Designing a minibinder for an aphid-like insect's ankyrin repeat protein

The binder covers a mostly helical surface, with hydrophobic side chains bordered by charged ones, on ankyrin repeat and SOCS box protein 12-like isoform X3 from Adelges cooleyi. The sequence shown may be just one domain. All structures and effects on binding here are computed, and none has been tested experimentally.

Target: MLCNYAEQLEDSICGMSSEVEEICAAASSNGHLECLKYLHENGCPWNETTTLNAVSYGHLECLRYAIQNGCPYDTEKVEIALFEMYAEKK

Starting binder, 94 residues: NQNNQQSIIPIVILMILEMMMEFLKFLRNNDPDEARKKLKEFKKETKKEVKEIAKGSGESEEEAIEFAEKALKRFEKMIEKYLKKRDKKKKKQQ

Co-folded model of the target and the binder:
Amino acid sequence: MLCNYAEQLEDSICGMSSEVEEICAAASSNGHLECLKYLHENGCPWNETTTLNAVSYGHLECLRYAIQNGCPYDTEKVEIALFEMYAEKK
Amino acid sequence: NQNNQQSIIPIVILMILEMMMEFLKFLRNNDPDEARKKLKEFKKETKKEVKEIAKGSGESEEEAIEFAEKALKRFEKMIEKYLKKRDKKKKKQQ
């Protein structure tokens, strides 16, 4: 698991891919907190998709880490995603 | 405390989101009338907790309280819309 994200990060940096933020977002959507920490500590950029994925897939530990460490977020979008996750989900 | 530029806002945001999550779990499993009653208590408790967490954080206290009030207004609006929808479904099933 961790090796897979590390490989993706190195490939993205070497290729100068504009999709490098998707690596952190993927770790967040899958609830892989230790991988998300590794990616961030090693310079993987992140955007609101990382934060939003954490909420939308119910990964509170990833959400906490992301917000505490300065990952961008839109408060209203996060609140809506939380509502959809916990009030409307069956 | 002027030497510390770090805001307490992320901590307040996380606390509010966690309290919202617990309320939403309650909302899904309970009668709309009970949920409305609980919503009043939830708002009061949330403002109290934000004030406690932000107490002594200096300039961030005012910012945190304002943030909480705005977040609670948005939340209440979503909750009431949801409860009105459930009221209609409940009447149709009877």
């Amino acid at each position: 698991m961790l090796c897979n994200y590390a490989e993706q990060l190195e490939d993205s940096i070497c290729g100068m891919s504009s999709e490098v933020e998707e690596i952190c977002a993927a770790a967040s959507s899958n609830g892989h907190l230790e991988c998300l920490k590794y990616l961030h500590e090693n310079g993987c950029p992140w955007n609101e998709t990382t934060t939003l994925n954490a909420v939308s897939y119910g990964h509170l530990e990833c959400l906490r880490y992301a917000i505490q460490n300065g990952c961008p977020y839109d408060t209203e979008k996060v609140e809506i995603a939380l509502f959809e996750m916990y009030a409307e989900k069956k | 405390n002027q030497n510390n530029q770090q805001s307490i806002i992320p901590i307040v945001i996380l606390m509010i989101l966690e309290m919202m999550m617990e309320f939403l779990k309650f909302l899904r499993n309970n009668d709309p009338d009970e949920a409305r009653k609980k919503l009043k208590e939830f708002k009061k408790e949330t403002k109290k907790e934000v004030k406690e967490i932000a107490k002594g954080s200096g300039e961030s206290e005012e910012e945190a309280i304002e943030f909480a009030e705005k977040a609670l207004k948005r939340f209440e609006k979503m909750i009431e819309k949801y409860l009105k929808k459930r009221d209609k479904k409940k009447k149709k099933q009877q």

The binder meets the target through helices 1 and 3. Mutations are always in the binder, and each design is made from, and compared with, the best design so far.

What do R74W and M78V do in helix 3?

Result: The pair is predicted to be very harmful. R74 forms salt bridges with target E76 and E79, while M78 lies against target E79, I80 and F83. Tryptophan removes the charge and valine shortens the reach, but the variant cannot be placed reliably, so its contacts are unknown.

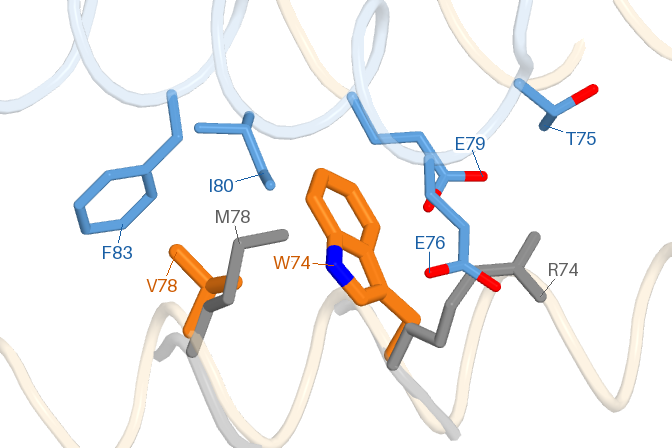
R74W and M78V on the earlier design's pose near target E76, E79 and F83, with old side chains gray, new ones orange and target residues blue. Here and below, any dashes link polar atoms that lie close in one sampled model; the discussion ignores those that don't recur across predictions.

What about L24F and R28T in helix 1, with F67Y in helix 3?

Result: This design is computed to be strongly unfavorable. F24 keeps leucine's neighbors, target L82, F83, Y86 and A87, and Y67 still meets target T75. The short T28 loses arginine's hydrogen bond to the target's K89 backbone, a plausible cost.

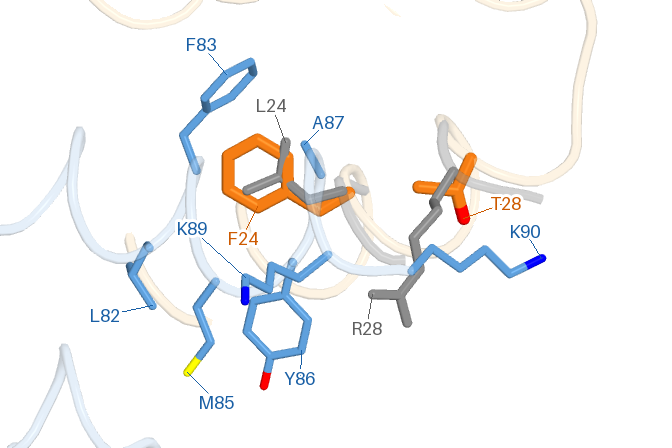
L24F and R28T near target F83, Y86 and K89.

How do E18R and K25F in helix 1 fare with A71Q in helix 3?

Result: They are predicted to be very harmful, leaving the binding geometry uncertain. E18 pairs with target R64, so arginine there could turn attraction into repulsion. The design also replaces K25, which rests on target Y86, and enlarges A71, which grazes target E79.

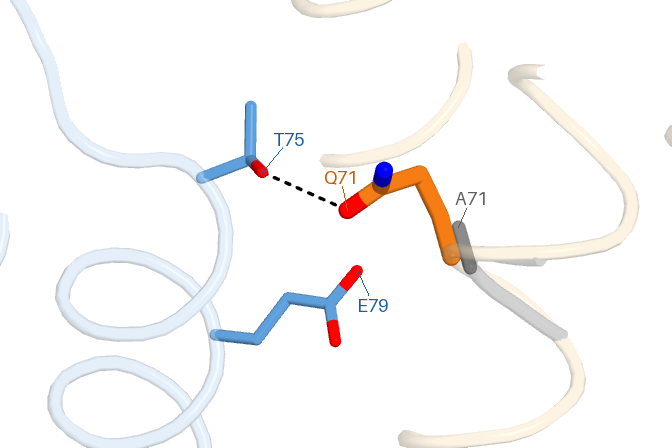
A71Q near target T75 and E79.

What follows from E18P in helix 1 and M78I in helix 3?

Result: The computed effect is highly unfavorable, and no dependable complex emerges. Proline cannot pair with target R64 and tends to distort helices. Branched isoleucine may also fit poorly where methionine reaches target I80 and F83.

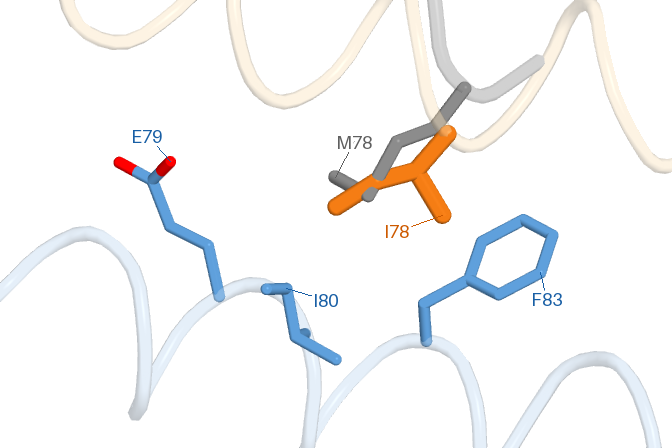
M78I on the earlier design's pose, near target E79, I80 and F83.

What happens with R74K and Y82I in helix 3?

Result: The prediction is again very harmful, with the binder's placement unresolved. Lysine keeps the charge facing target E76 and E79 but lacks arginine's broad hydrogen-bonding group. Isoleucine removes an aromatic neighbor of target F83. Either could matter.

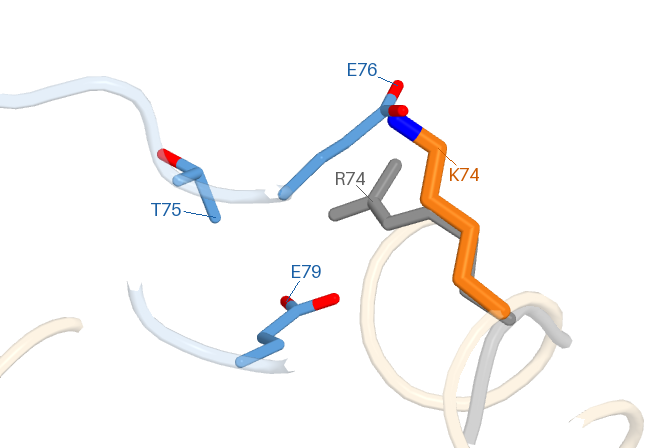
R74K on the earlier design's pose, near target E76 and E79.

What about I13V and L24I in helix 1, with M78R in helix 3?

Result: The combination is predicted to be helpful and becomes the best design so far. V13 still touches target Y73, and I24 retains target L82, F83, Y86 and A87. R78 keeps target F83 but gives up methionine's contacts with E79 and I80. Positive charge near the target's glutamates may help, though no mutation is tested alone.

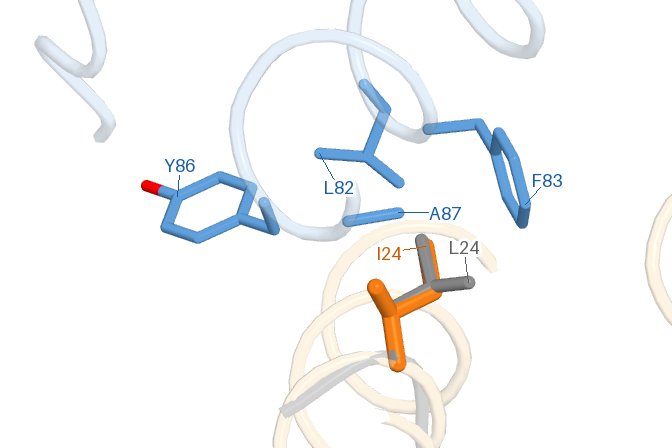
L24I among target L82, F83, Y86 and A87.

How do E18G and R28K in helix 1 fare with R74Q in helix 3?

Result: They are computed to be strongly unfavorable, with no trustworthy arrangement. Glycine and glutamine cannot form the salt bridges to target R64 and E79, respectively. Lysine may not reproduce R28's hydrogen bonds to the target backbone at A87 and K89.

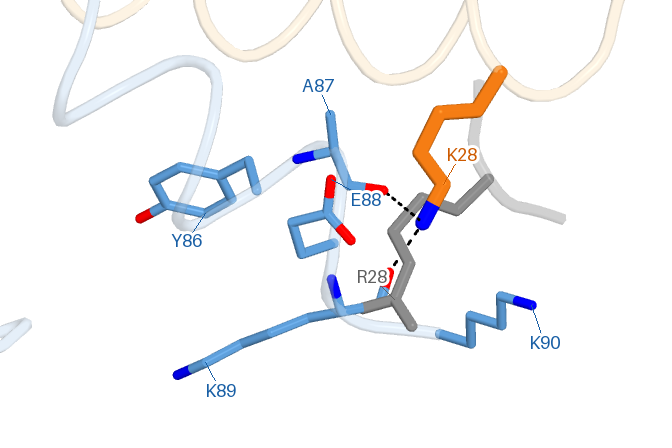
R28K near target A87, K89 and K90.

What do P10K in helix 1 and A71S in helix 3 do?

Result: They are predicted to be harmless but offer no clear gain, and are not kept. P10 only brushes target I67 and Y73, whereas K10 lies along I67 and Q68. S71 adds a hydrogen bond to target E79. Added contacts evidently need not improve a design.

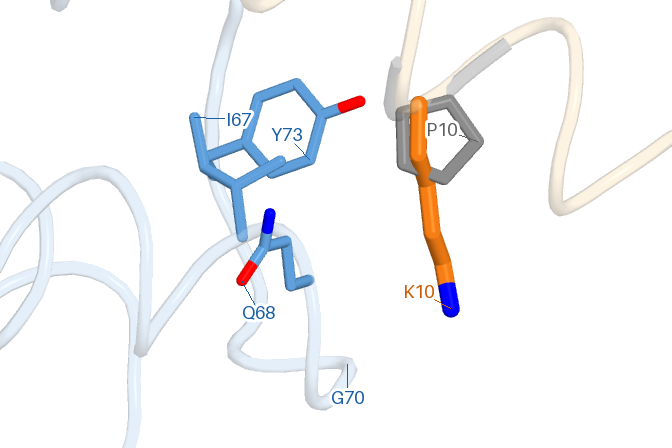
P10K near target I67, Q68 and Y73.

What follows from P10I and L14F in helix 1?

Result: The pair is computed to be highly unfavorable. I10 meets target I67, but F14 retains only R64 from leucine's target patch of L63, R64, I67 and Q68. The rigid ring may fit this surface less well.

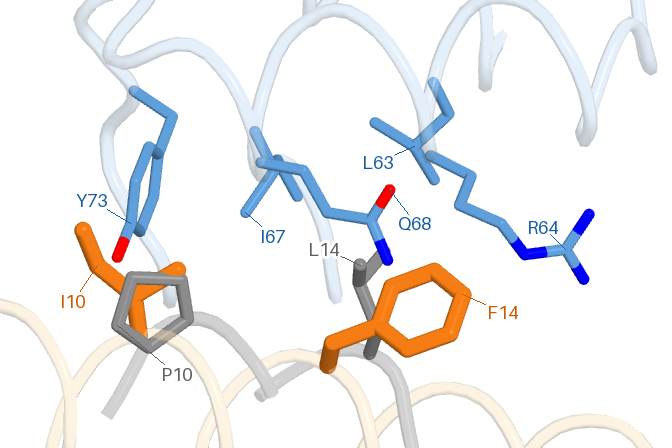
L14F and P10I near target L63, R64, I67 and Q68.

What about N1L at the binder's tip, with P10F and R28N in helix 1?

Result: A very harmful effect is predicted. Position 1 makes no lasting contact either way, and F10 reaches target I67 and G70. N28 bonds to the target backbone at Y86 instead of A87 and K89, so its shorter reach may contribute.

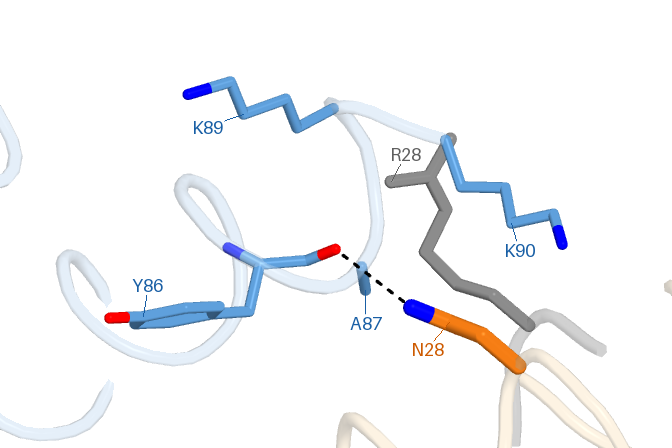
R28N near target Y86, A87, K89 and K90.

What happens with L14R and L17I in helix 1?

Result: This design is computed to be strongly unfavorable, and its position on the target is uncertain. R14 would bring positive charge beside target R64 and the hydrophobic L63 and I67. I17 changes the shape of the side chain facing target V78 and L82.

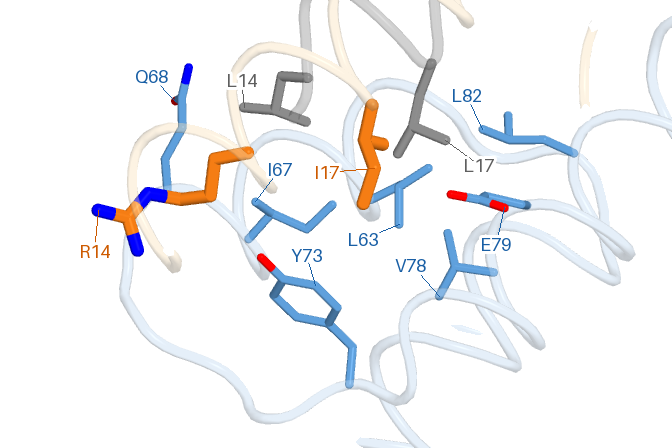
L17I and L14R near target L63, I67, V78 and L82.

How do E18T in helix 1 and R74W in helix 3 fare?

Result: They are predicted to be very harmful, yielding no reliable complex. Both remove charges, one paired with target R64 and the other with target E79. Losing these salt bridges is a likely explanation.

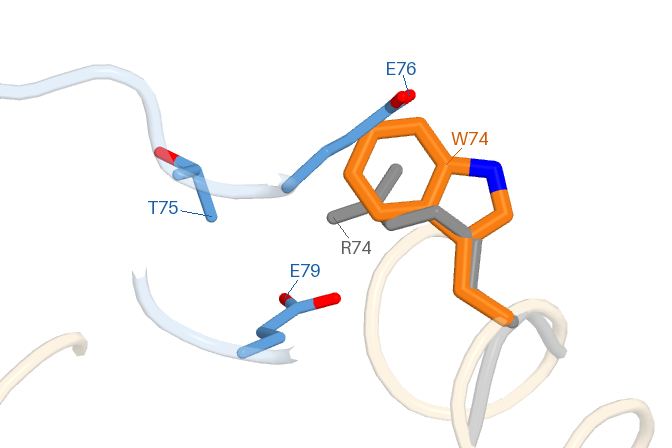
R74W on the earlier design's pose, near target E76 and E79.

What about N1H at the tip, with L17Q and R28Q in helix 1?

Result: The computed outcome is highly unfavorable. H1 makes no stable contact. Q17 still meets target V78 and L82, but sets a polar amide against hydrophobic groups. Q28 bonds to the target's Y86 backbone and loses K89 and K90, while binder M21 loses target L82.

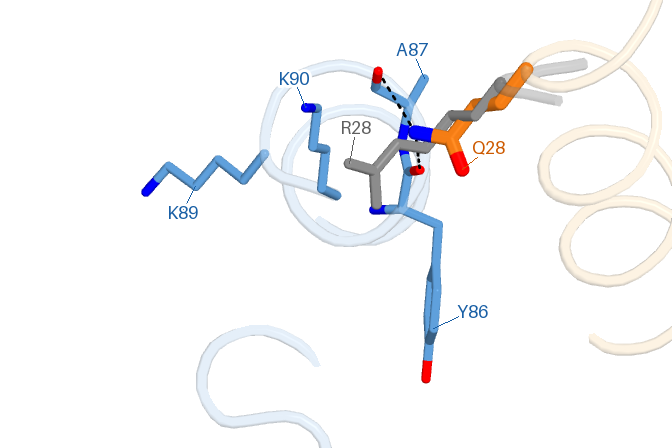
R28Q near target Y86, A87, K89 and K90.

What do M21H in helix 1 and I79V in helix 3 do?

Result: Together they are predicted to be helpful, and both are carried forward. H21 keeps target L60 and Y86 but loses L82, and V79 stays against target F83. Binder L27 and F75 gain contact with F83, while binder L17 and K25 lose target L82 and Y86, respectively. Closer packing around F83 may explain the gain.

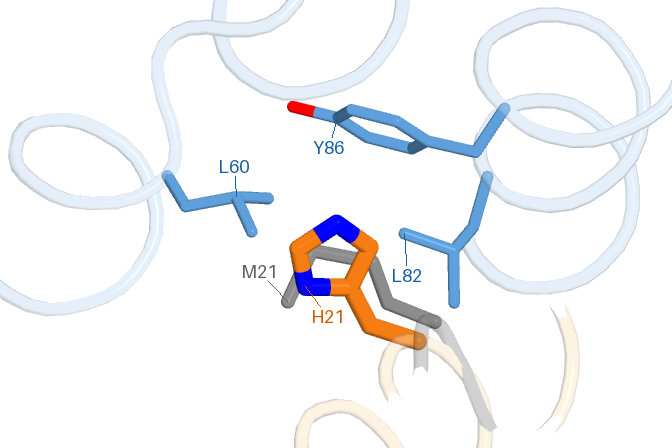
M21H near target L60, L82 and Y86.

What follows from L14F and L27P in helix 1?

Result: The pair is computed to be strongly unfavorable. F14 keeps target R64 and gains L63 but loses I67 and Q68. Proline may bend the helix: position 27 loses target F83, as does binder I24, and binder H21 loses target Y86. New contacts with target L60 and L82 apparently do not compensate.

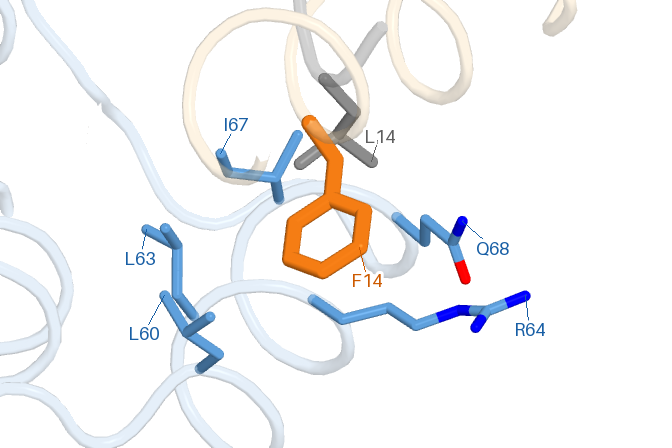
L14F near target L63, R64, I67 and Q68.

What about S7Q in the opening loop and M20Q in helix 1?

Result: These are predicted to be harmless, changing little, and are not kept. Position 7 has no steady partner, and position 20 only skims target E79 and L82 with either side chain, which may explain the tolerance.

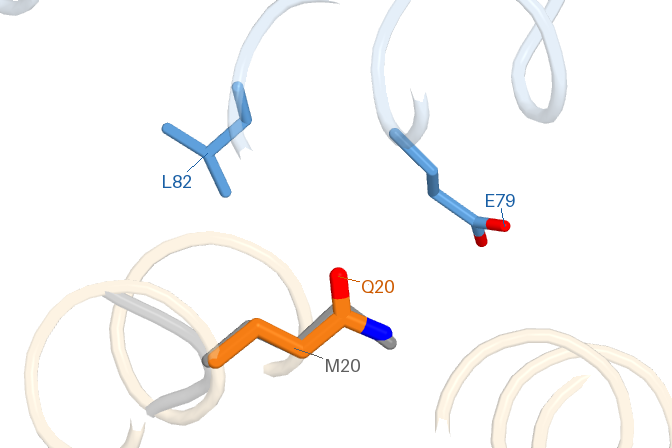
M20Q near target E79 and L82.

The best design overall carries I13V, M21H, L24I, M78R and I79V. It is predicted to bind better than the start, with a confidently modeled interface.

Final binder: NQNNQQSIIPIVVLMILEMMHEFIKFLRNNDPDEARKKLKEFKKETKKEVKEIAKGSGESEEEAIEFAEKALKRFEKRVEKYLKKRDKKKKKQQ

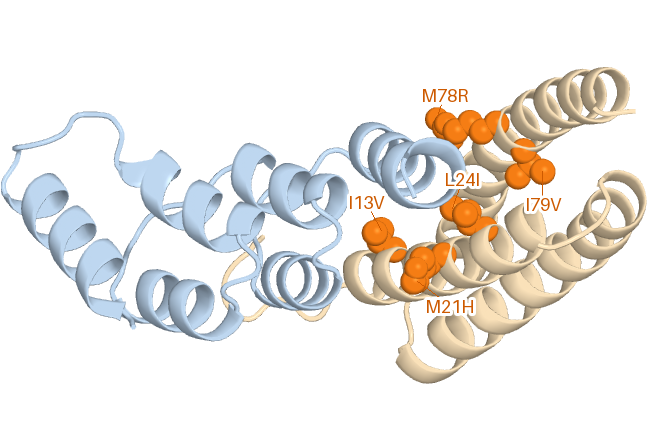
The final complex, with the target pale blue, the binder pale orange and side chains that differ from the start as orange spheres.

The predictions favor a hydrophobic center with matched charges around it, though mutations came in groups and individual roles are inferred. Along helix 1, they favor V13 against target Y73, leucine at 14 against target I67 and Q68, leucine at 17 against target V78, and H21 between target L60 and Y86. Target F83 is surrounded by binder I24, L27, F75, R78, V79 and Y82, suggesting a need for aliphatic and aromatic surfaces there.

Among polar contacts, they favor glutamate at 18 for target R64, arginine at 28 for the target backbone near Y86, and arginines at 74 and 78. In the final model, both of the latter form salt bridges with target E79, and R78 also pairs with E76. Every design replacing E18, R28 or R74 is predicted to be much worse, even with lysine for arginine. The predictions also argue against aromatic or charged residues at 14, a polar residue at 17, and new prolines within helix 1.